# An antibody Fv against a piranha cystatin-B-like protein

The binder covers a surface made mostly of loops, with short stretches of strand and the edge of a helix alongside. The target is a cystatin-B-like protein from *Pygocentrus nattereri*, possibly just one domain of it. All structures and binding outcomes here are computed, not measured.

Target sequence: MTTMCSRPNTANQNIQTYCDEVKPRVDSRTGKTHDVFIAKTYITKPGDQTVYLVKVHVGGDTYYHVKLMKNPAALWNKAVLQSTQIGMKLNDPLQF

Starting Fv: VH: DVQLQESGPGLVKPSQSLSLTCTVTGYSDFEGKLWNWIRQFPGNELEWMGYIYDDEHIYYNPSLKSRISITRDTSKNQFFLQLNPVTTEDTATYYCARLDDLHLSLDYWGQGTLVTVSA VL: DIKMTQSPSLMSASPGEKVTMTCSASSSVKLLYWYQQKPRSSPKPWIYLASKLISGVPARFSGSGSGTSYSLTISSMEAEDAATYYCQQYDRKSSTFGAGTKLEIK

The predicted pose of the binder on its target:
């Protein structure tokens, strides 16, 4: 069985924008206001380019893996938070 | 499963205000959805009244723009319709409905509530 | 505002007949939906994104079209299909319904 491995992509301004769009929801669900919320790397779901998993630096040596959807065909074309995995480290792999 | 339920007075006098509540159960997240009010007149014509996406993005049927307000209270899982002032021409069955903007699916309607406007 | 025109306003079909009704828009639409409504019932979502069937809708139904011209087709009429069918377009700033096509069983 052939497995296609993709390396995480370096976040760009578009990915940071998606993260900023979901940040209020992340703040609400975690009970914290995050002064640092910087997208570092991301992957997309195989077969579904609307689903993103993003490694987000939240200060110190702490990272979140933020899963969000962005559908460019949507009426509002705004990112929607699916889940937040907290307590991650820089080298924890992004996995769906 | 998600359910939408309309509630409010069934009888309103002309020149007064119509206020309806849509209560959403089986669901806790309003994000990424268009929350609509739709009405159906006695002759069966359907009219889209408006939707709220979030507190900054609310859109109304131009024919109602001077009289309509749609708001929400996500802490109560509710969104609201106000129509002021009303006339007998506003007699209709009022529905709330959800469109999921991520999947572009129009998936849930309430049962509807009849509102009669008469003196 | 985009105006939606449904045609015909009233039609009849015998069991087994193919039924086609149309929905025309005054300008190109982005999202197109169909509803089925029976007497004393709320409208039911039927077809979304012009051609995708809502779960539970019989396979004899199909939707097609793009731009300004759309249709709903029943490949073989059944008595339970007698109803009024409405189309609706969504634009980000507004949405409009057609006036409906009433379909009766002969």
């Amino acid at each position: 069985m052939t497995t296609m491995c993709s390396r995480p992509n370096t976040a760009n301004q578009n990915i940071q924008t998606y993260c900023d769009e979901v940040k209020p929801r992340v703040d609400s669900r975690t009970g914290k206001t995050h002064d640092v919320f910087i997208a570092k790397t991301y992957i997309t779901k195989p077969g579904d380019q609307t689903v993103y998993l993003v490694k987000v630096h939240v200060g110190g040596d702490t990272y979140y893996h933020v899963k969000l959807m962005k559908n460019p065909a949507a009426l509002w074309n705004k990112a929607v938070l699916q889940s937040t995995q907290i307590g991650m480290k820089l080298n924890d792999p992004l996995q769906f | 499963d998600v359910q939408l339920q309309e509630s409010g007075p069934g009888l309103v006098k002309p020149s007064q205000s119509l206020s309806l509540t849509c209560t959403v159960t089986g669901y806790s997240d309003f994000e990424g959805k268009l929350w609509n009010w739709i009405r159906q007149f006695p002759g069966n014509e359907l009219e889209w009244m408006g939707y709220i996406y979030d507190d900054e993005h609310i859109y109304y049927n131009p024919s109602l723009k001077s009289r309509i307000s749609i708001t929400r209270d996500t802490s109560k899982n509710q969104f609201f319709l106000q129509l002021n002032p009303v006339t007998t021409e506003d007699t209709a069955t009022y529905y709330c409905a959800r469109l999921d903007d991520l999947h572009l699916s129009l998936d849930y309607w309430g049962q509807g509530t009849l509102v009669t406007v008469s003196a | 505002d985009i105006k939606m025109t449904q045609s015909p306003s009233l039609m009849s079909a015998s069991p087994g007949e193919k039924v086609t009704m149309t929905c025309s828009a005054s300008s190109s639409v982005k999202l197109l939906y169909w509803y089925q409504q029976k007497p004393r019932s709320s409208p039911k979502p039927w077809i979304y994104l012009a051609s995708k069937l809502i779960s539970g809708v019989p396979a004899r139904f199909s939707g097609s079209g793009s731009g300004t011209s759309y249709s709903l087709t029943i490949s073989s009429m059944e008595a339970e299909d007698a109803a009024t069918y409405y189309c609706q377009q969504y634009d980000r700033k507004s949405s409009t319904f057609g006036a409906g096509t009433k379909l009766e069983i002969k």

Binder residues are marked HC (heavy chain) or LC (light chain), and unmarked residues belong to the target. Numbering is sequential along each chain, not by an antibody scheme. Each design is made from, and compared with, the best so far, called the baseline.

## The loop from Asn71 to Trp76

Does HC D29S/Y51F/D101Y reduce predicted affinity? Yes, sharply. In the baseline, HC Asp29 forms salt bridges with Arg25 and Arg29, HC Tyr51 hydrogen-bonds to Trp76, and HC Asp101 bonds to the backbone of Leu75 and Trp76. The mutations remove the acids and the Tyr51 hydroxyl, but the variant cannot be placed reliably, so the cost of each is unknown.

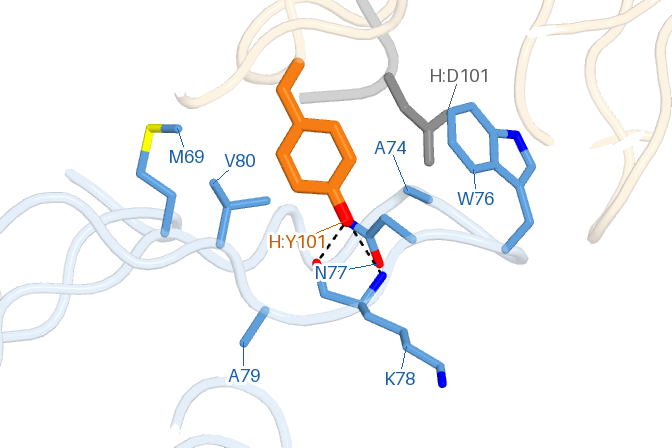
HC D101Y near Ala74, Trp76 and Asn77, with the old side chain gray, the new one orange and target residues blue. Here and below, any dashes link polar atoms that lie close in one sampled model; only those that persist from model to model count as bonds in the text.

If HC Y53W/L102I with LC R92Y were built, would it be expected to beat the baseline? Probably not; it would fall far short. HC Tyr53 lies against Trp76, HC Leu102 against Met69 and Val80, and LC Arg92 against Leu75 and Trp76. Their new shapes may fit poorly, though no dependable model of the complex emerges.

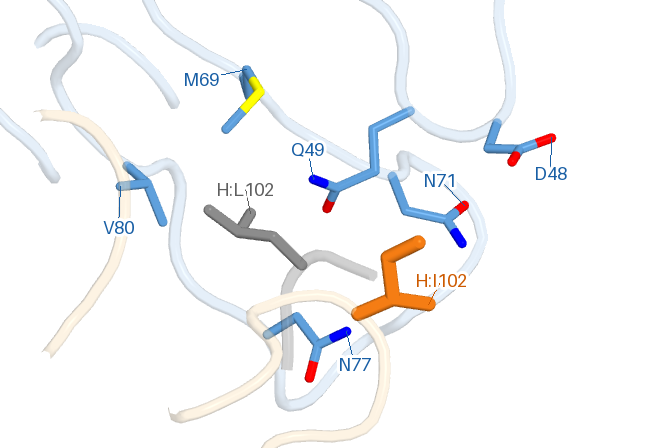
HC L102I near Met69, Asn71 and Val80.

Can HC D101V/L104V with LC R92L be regarded as beneficial? No, it is predicted to be very detrimental. Valine cannot make the side-chain hydrogen bonds of HC Asp101, HC Leu104 is shortened where it meets Ala73, and LC Arg92 gives up its charge. With the binding position uncertain, none can be singled out.

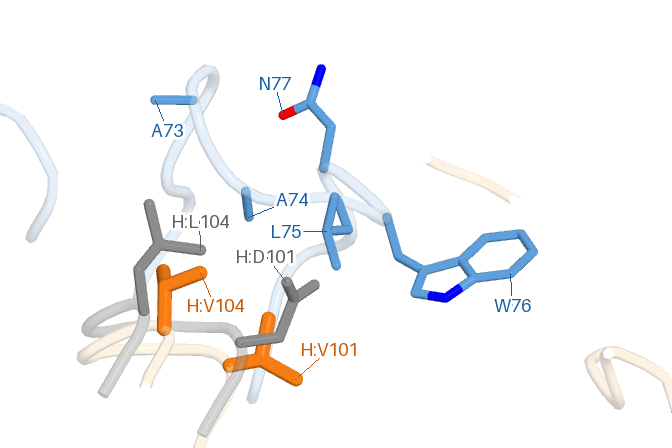
HC D101V/L104V beside Ala73 to Asn77, laid onto the baseline's pose.

## CDR-H3 and CDR-H1

Does HC S105K lose or gain predicted affinity? It gains. Neither serine nor lysine at this CDR-H3 position keeps steady contact with the target, so contacts do not explain the result. An effect on loop shape or overall charge is possible. This design becomes the baseline.

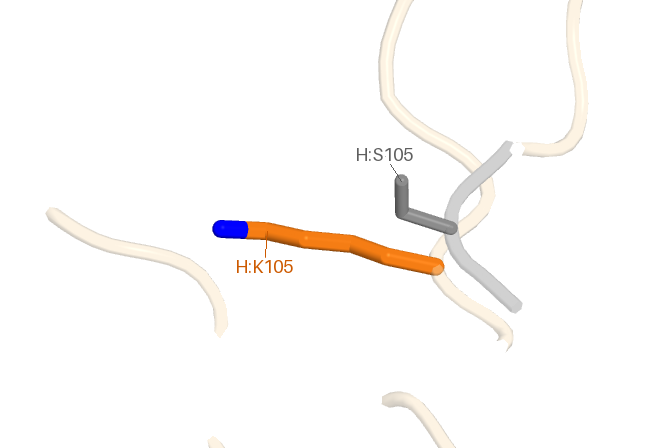
HC S105K, with no target residue close enough to be drawn.

Would HC G32R/H103T/L104P help or hurt the modelled interaction? It helps. Where glycine had no lasting contact, HC Arg32 hydrogen-bonds to the backbone of Glu21 and Ala79 and rests on Lys78 and Val80. HC His103 only grazed Met69, whereas HC Thr103 bonds through its backbone to Asn71. HC Pro104 keeps leucine's contact with Ala74, gives up Ala73 and may stiffen the loop.

Elsewhere, HC Asp101 gains a bond to the Asn77 backbone, and LC Lys30 bonds to the Pro72 backbone and meets Leu75. Lys78 loses its contact with HC Tyr53 and its salt bridge with HC Asp54. This design cannot apportion the credit, and all three mutations join the baseline.

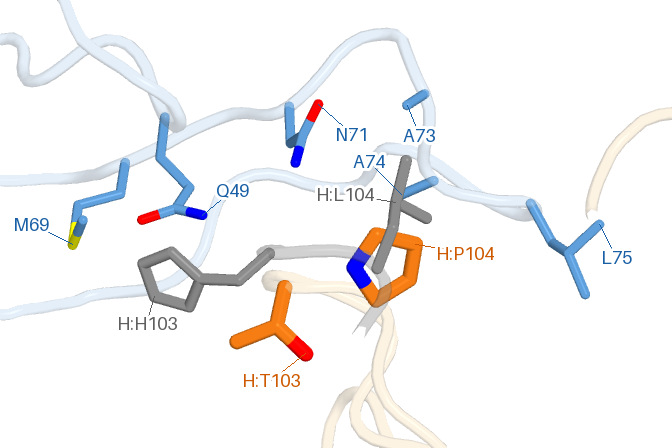
HC H103T/L104P near Met69, Asn71, Ala73 and Ala74.

## Around Leu75 and Trp76

Does LC R92S reduce predicted affinity? Yes, by a large margin. LC Arg92 by now hydrogen-bonds to the Leu75 backbone while lying against Trp76, and serine hardly reaches either. Also lost are the bond from HC Asp101 to Asn77, the contact of HC Leu102 with Lys70, and a salt bridge between LC Lys52 and Asp48. The long arginine appears to help seat the whole loop.

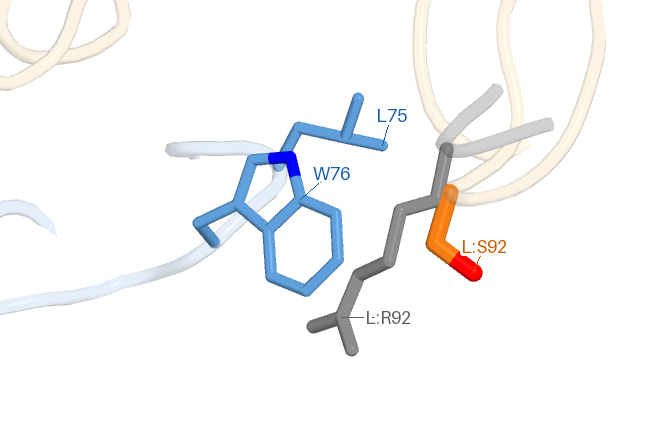
LC R92S beside Leu75 and Trp76.

Assuming HC Y51Q/Y59R/L102I were made, would it be predicted to outdo the baseline? Probably not; it would trail badly. The mutations remove the rings of HC Tyr59, which packs against Trp76, and HC Tyr51, which now only brushes it. They also move the branch point of HC Leu102, nestled among Gln49, Met69, Lys70 and Val80. The model is too uncertain to show new contacts.

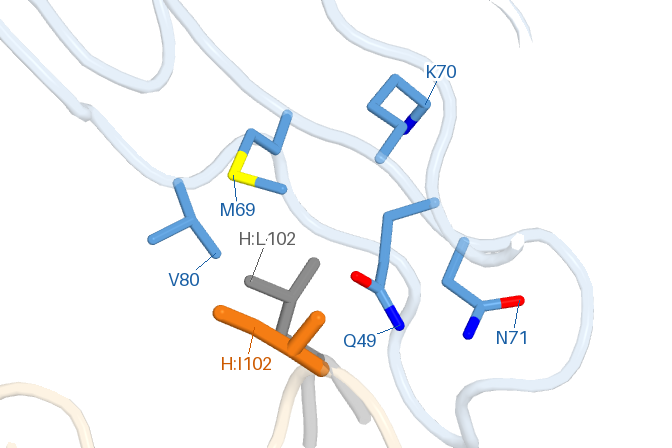
HC L102I near Gln49, Met69, Lys70 and Val80, laid onto the baseline's pose.

Is HC Y53R/H57F/Y59L likely to benefit binding? No, the prediction is strongly unfavorable. All three original CDR-H2 rings press on Trp76, and flat side chains suit its broad indole. Replacing them together may dismantle that cradle, although no trustworthy bound structure confirms it.

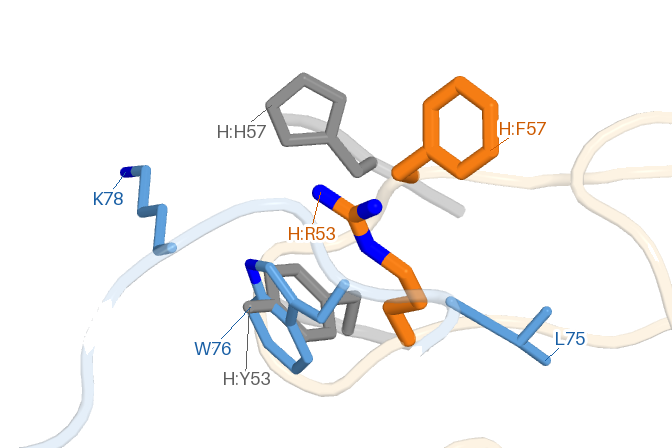
HC Y53R/H57F near Leu75, Trp76 and Lys78.

Does HC Y51R/L102I with LC R92K lose or gain affinity in the prediction? It loses a great deal. A charge enters beside Trp76, the side chain facing Met69 changes shape, and lysine keeps the charge of LC Arg92 without its flat guanidinium. No convincing arrangement is found. Every design with HC L102I has fared badly, but always with other mutations present.

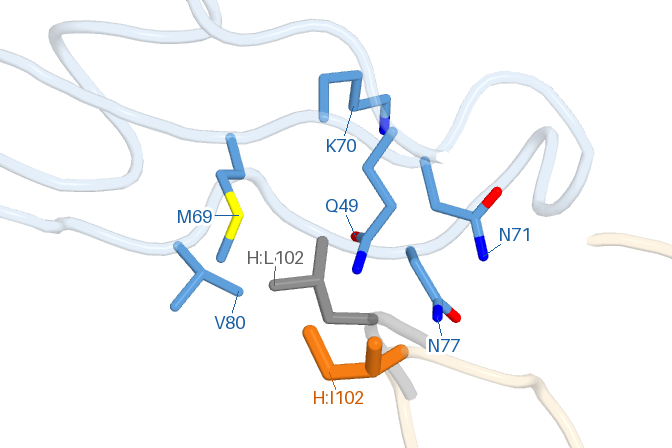
HC L102I near Gln49, Met69, Asn71 and Val80.

## The helix edge and the rim of the loop

Would HC E31K help or hurt predicted binding? It hurts severely, and the Fv no longer docks with any confidence. HC Glu31 makes only glancing contact with Arg25, so lost packing explains little. Reversing the charge beside that arginine may create repulsion.

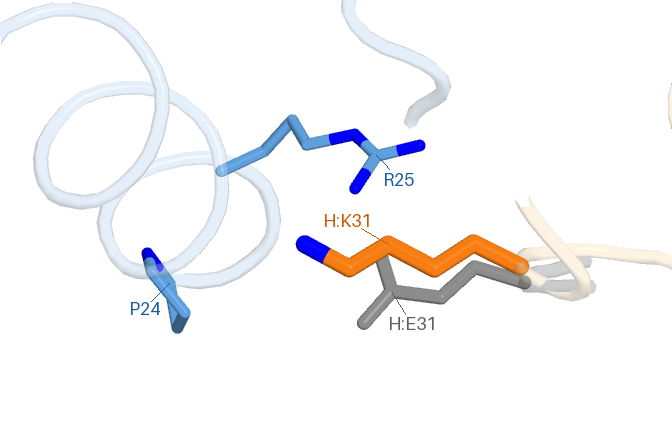
HC E31K near Pro24 and Arg25, laid onto the baseline's pose.

Does HC D29E/D101V with LC D91G lower computed affinity? Yes, greatly. Glutamate lengthens the acid paired with Arg25, and glycine replaces LC Asp91, which skims Leu75. Valine removes the carboxylate beside the backbone of Leu75, Trp76 and Asn77. That is a plausible cause, but it is not isolated and the placement is unreliable.

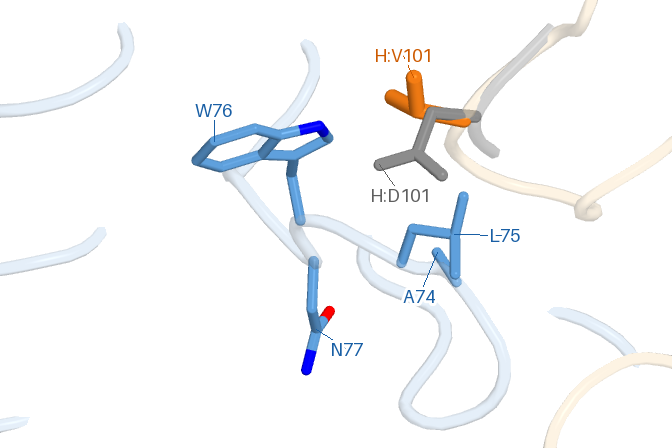
HC D101V beside Ala74 to Asn77, laid onto the baseline's pose.

Would HC D29Y/Y51W/Y53Q, if built, be expected to beat the baseline? Probably not; it would be far behind. It removes the acid paired with Arg25, enlarges HC Tyr51 next to Trp76 and takes away the ring of HC Tyr53. The prediction settles on no clear complex, leaving these effects entangled.

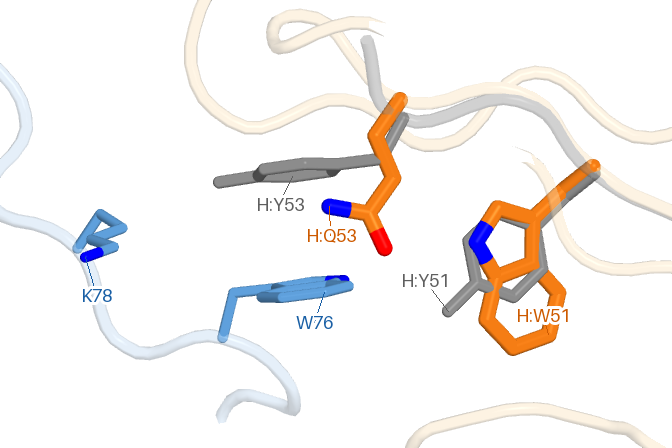
HC Y51W/Y53Q near Trp76 and Lys78, laid onto the baseline's pose.

Can HC Y53L be counted as beneficial? No, it is modelled as detrimental. Leucine still touches Trp76, and HC Glu31 settles against Arg25. However, HC Arg32 loses its bonds to Glu21 and Ala79, and HC Asp101 its bond to Asn77. The tyrosine may hold the target in a position that lets these bonds form.

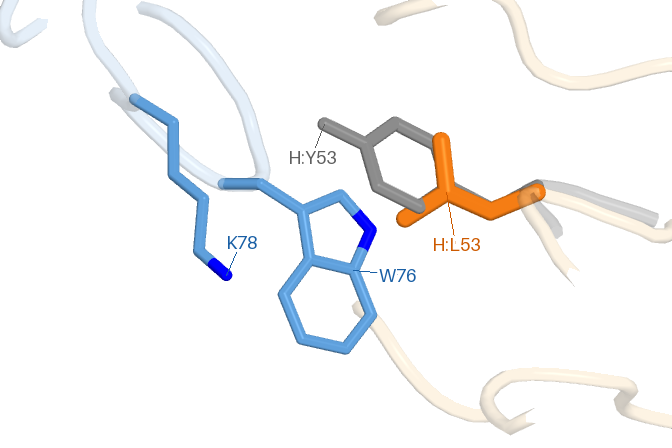
HC Y53L beside Trp76 and Lys78.

Does HC R32G lose or gain predicted affinity? It loses. Restoring glycine removes the bonds to the Glu21 and Ala79 backbone and the packing on Lys78 and Val80. LC Lys30 also lets go of Pro72. This single reversion indicates that the arginine contributes in its own right, probably by spanning helix and loop.

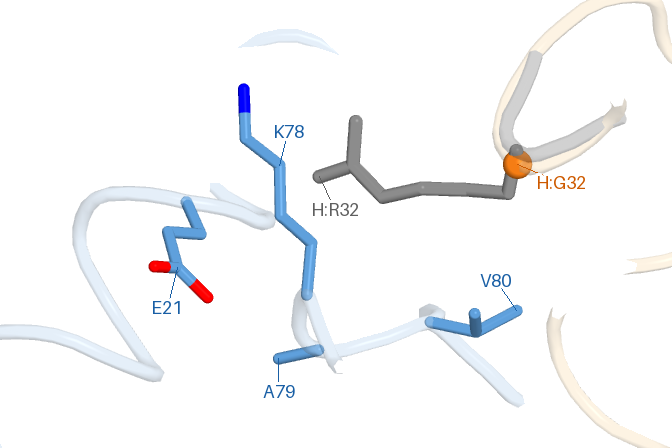
HC R32G near Glu21, Lys78, Ala79 and Val80.

Would HC E31T/Y51D with LC L49I help or hurt in the model? It hurts heavily. An acid disappears near Arg25, another appears beside the largely nonpolar Trp76, and LC Leu49 is reshaped where it meets Ala73. Without a credible bound structure, the cause stays open.

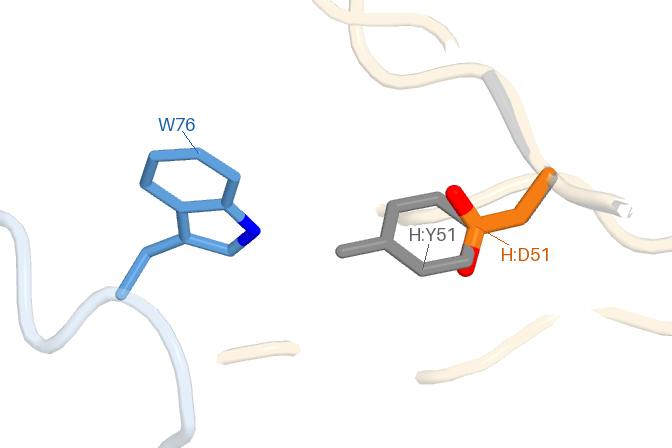
HC Y51D beside Trp76, laid onto the baseline's pose.

## The whole interface

The best design carries HC G32R/H103T/L104P/S105K and the original light chain. It is predicted to bind far better than the starting Fv, with moderate confidence in the modelled interface.

Final Fv: VH: DVQLQESGPGLVKPSQSLSLTCTVTGYSDFERKLWNWIRQFPGNELEWMGYIYDDEHIYYNPSLKSRISITRDTSKNQFFLQLNPVTTEDTATYYCARLDDLTPKLDYWGQGTLVTVSA VL: DIKMTQSPSLMSASPGEKVTMTCSASSSVKLLYWYQQKPRSSPKPWIYLASKLISGVPARFSGSGSGTSYSLTISSMEAEDAATYYCQQYDRKSSTFGAGTKLEIK

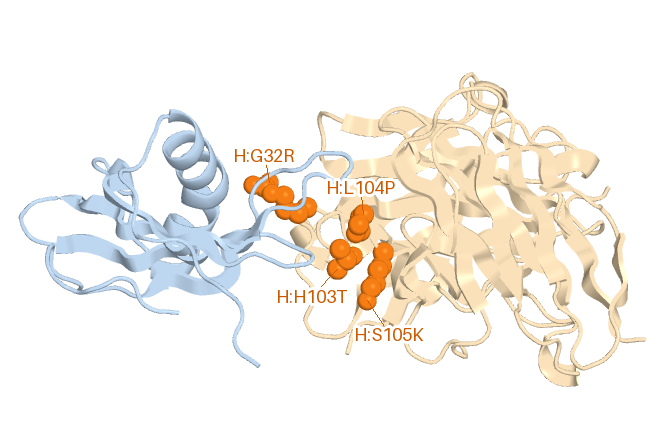
The final complex, with the target pale blue, the binder pale orange and the side chains that differ from the start as orange spheres.

The predictions favor a binder that surrounds Leu75 and Trp76 and hydrogen-bonds to exposed target backbone. Single mutations support a long, flat-ended arginine at both LC 92 and HC 32, tyrosine over leucine at HC 53, and glutamate over lysine at HC 31. They also favor lysine at HC 105, for reasons the contacts do not reveal.

Other preferences rest on modelled contacts and combined mutations, so they are less certain. They include aspartate at HC 29 for Arg25 and at HC 101 for the loop backbone, rings at HC 57 and 59 against Trp76, and leucine at HC 102 against Met69 and Val80, followed by HC Thr103 and HC Pro104. LC Leu31 and LC Tyr90 supply nonpolar cover for Leu75, while LC Lys30 and LC Lys52 reach Pro72 and Asp48.

The predictions argue against a positive charge at HC 31, shrinking either arginine, and replacing several of the side chains that hold the target's loop at once.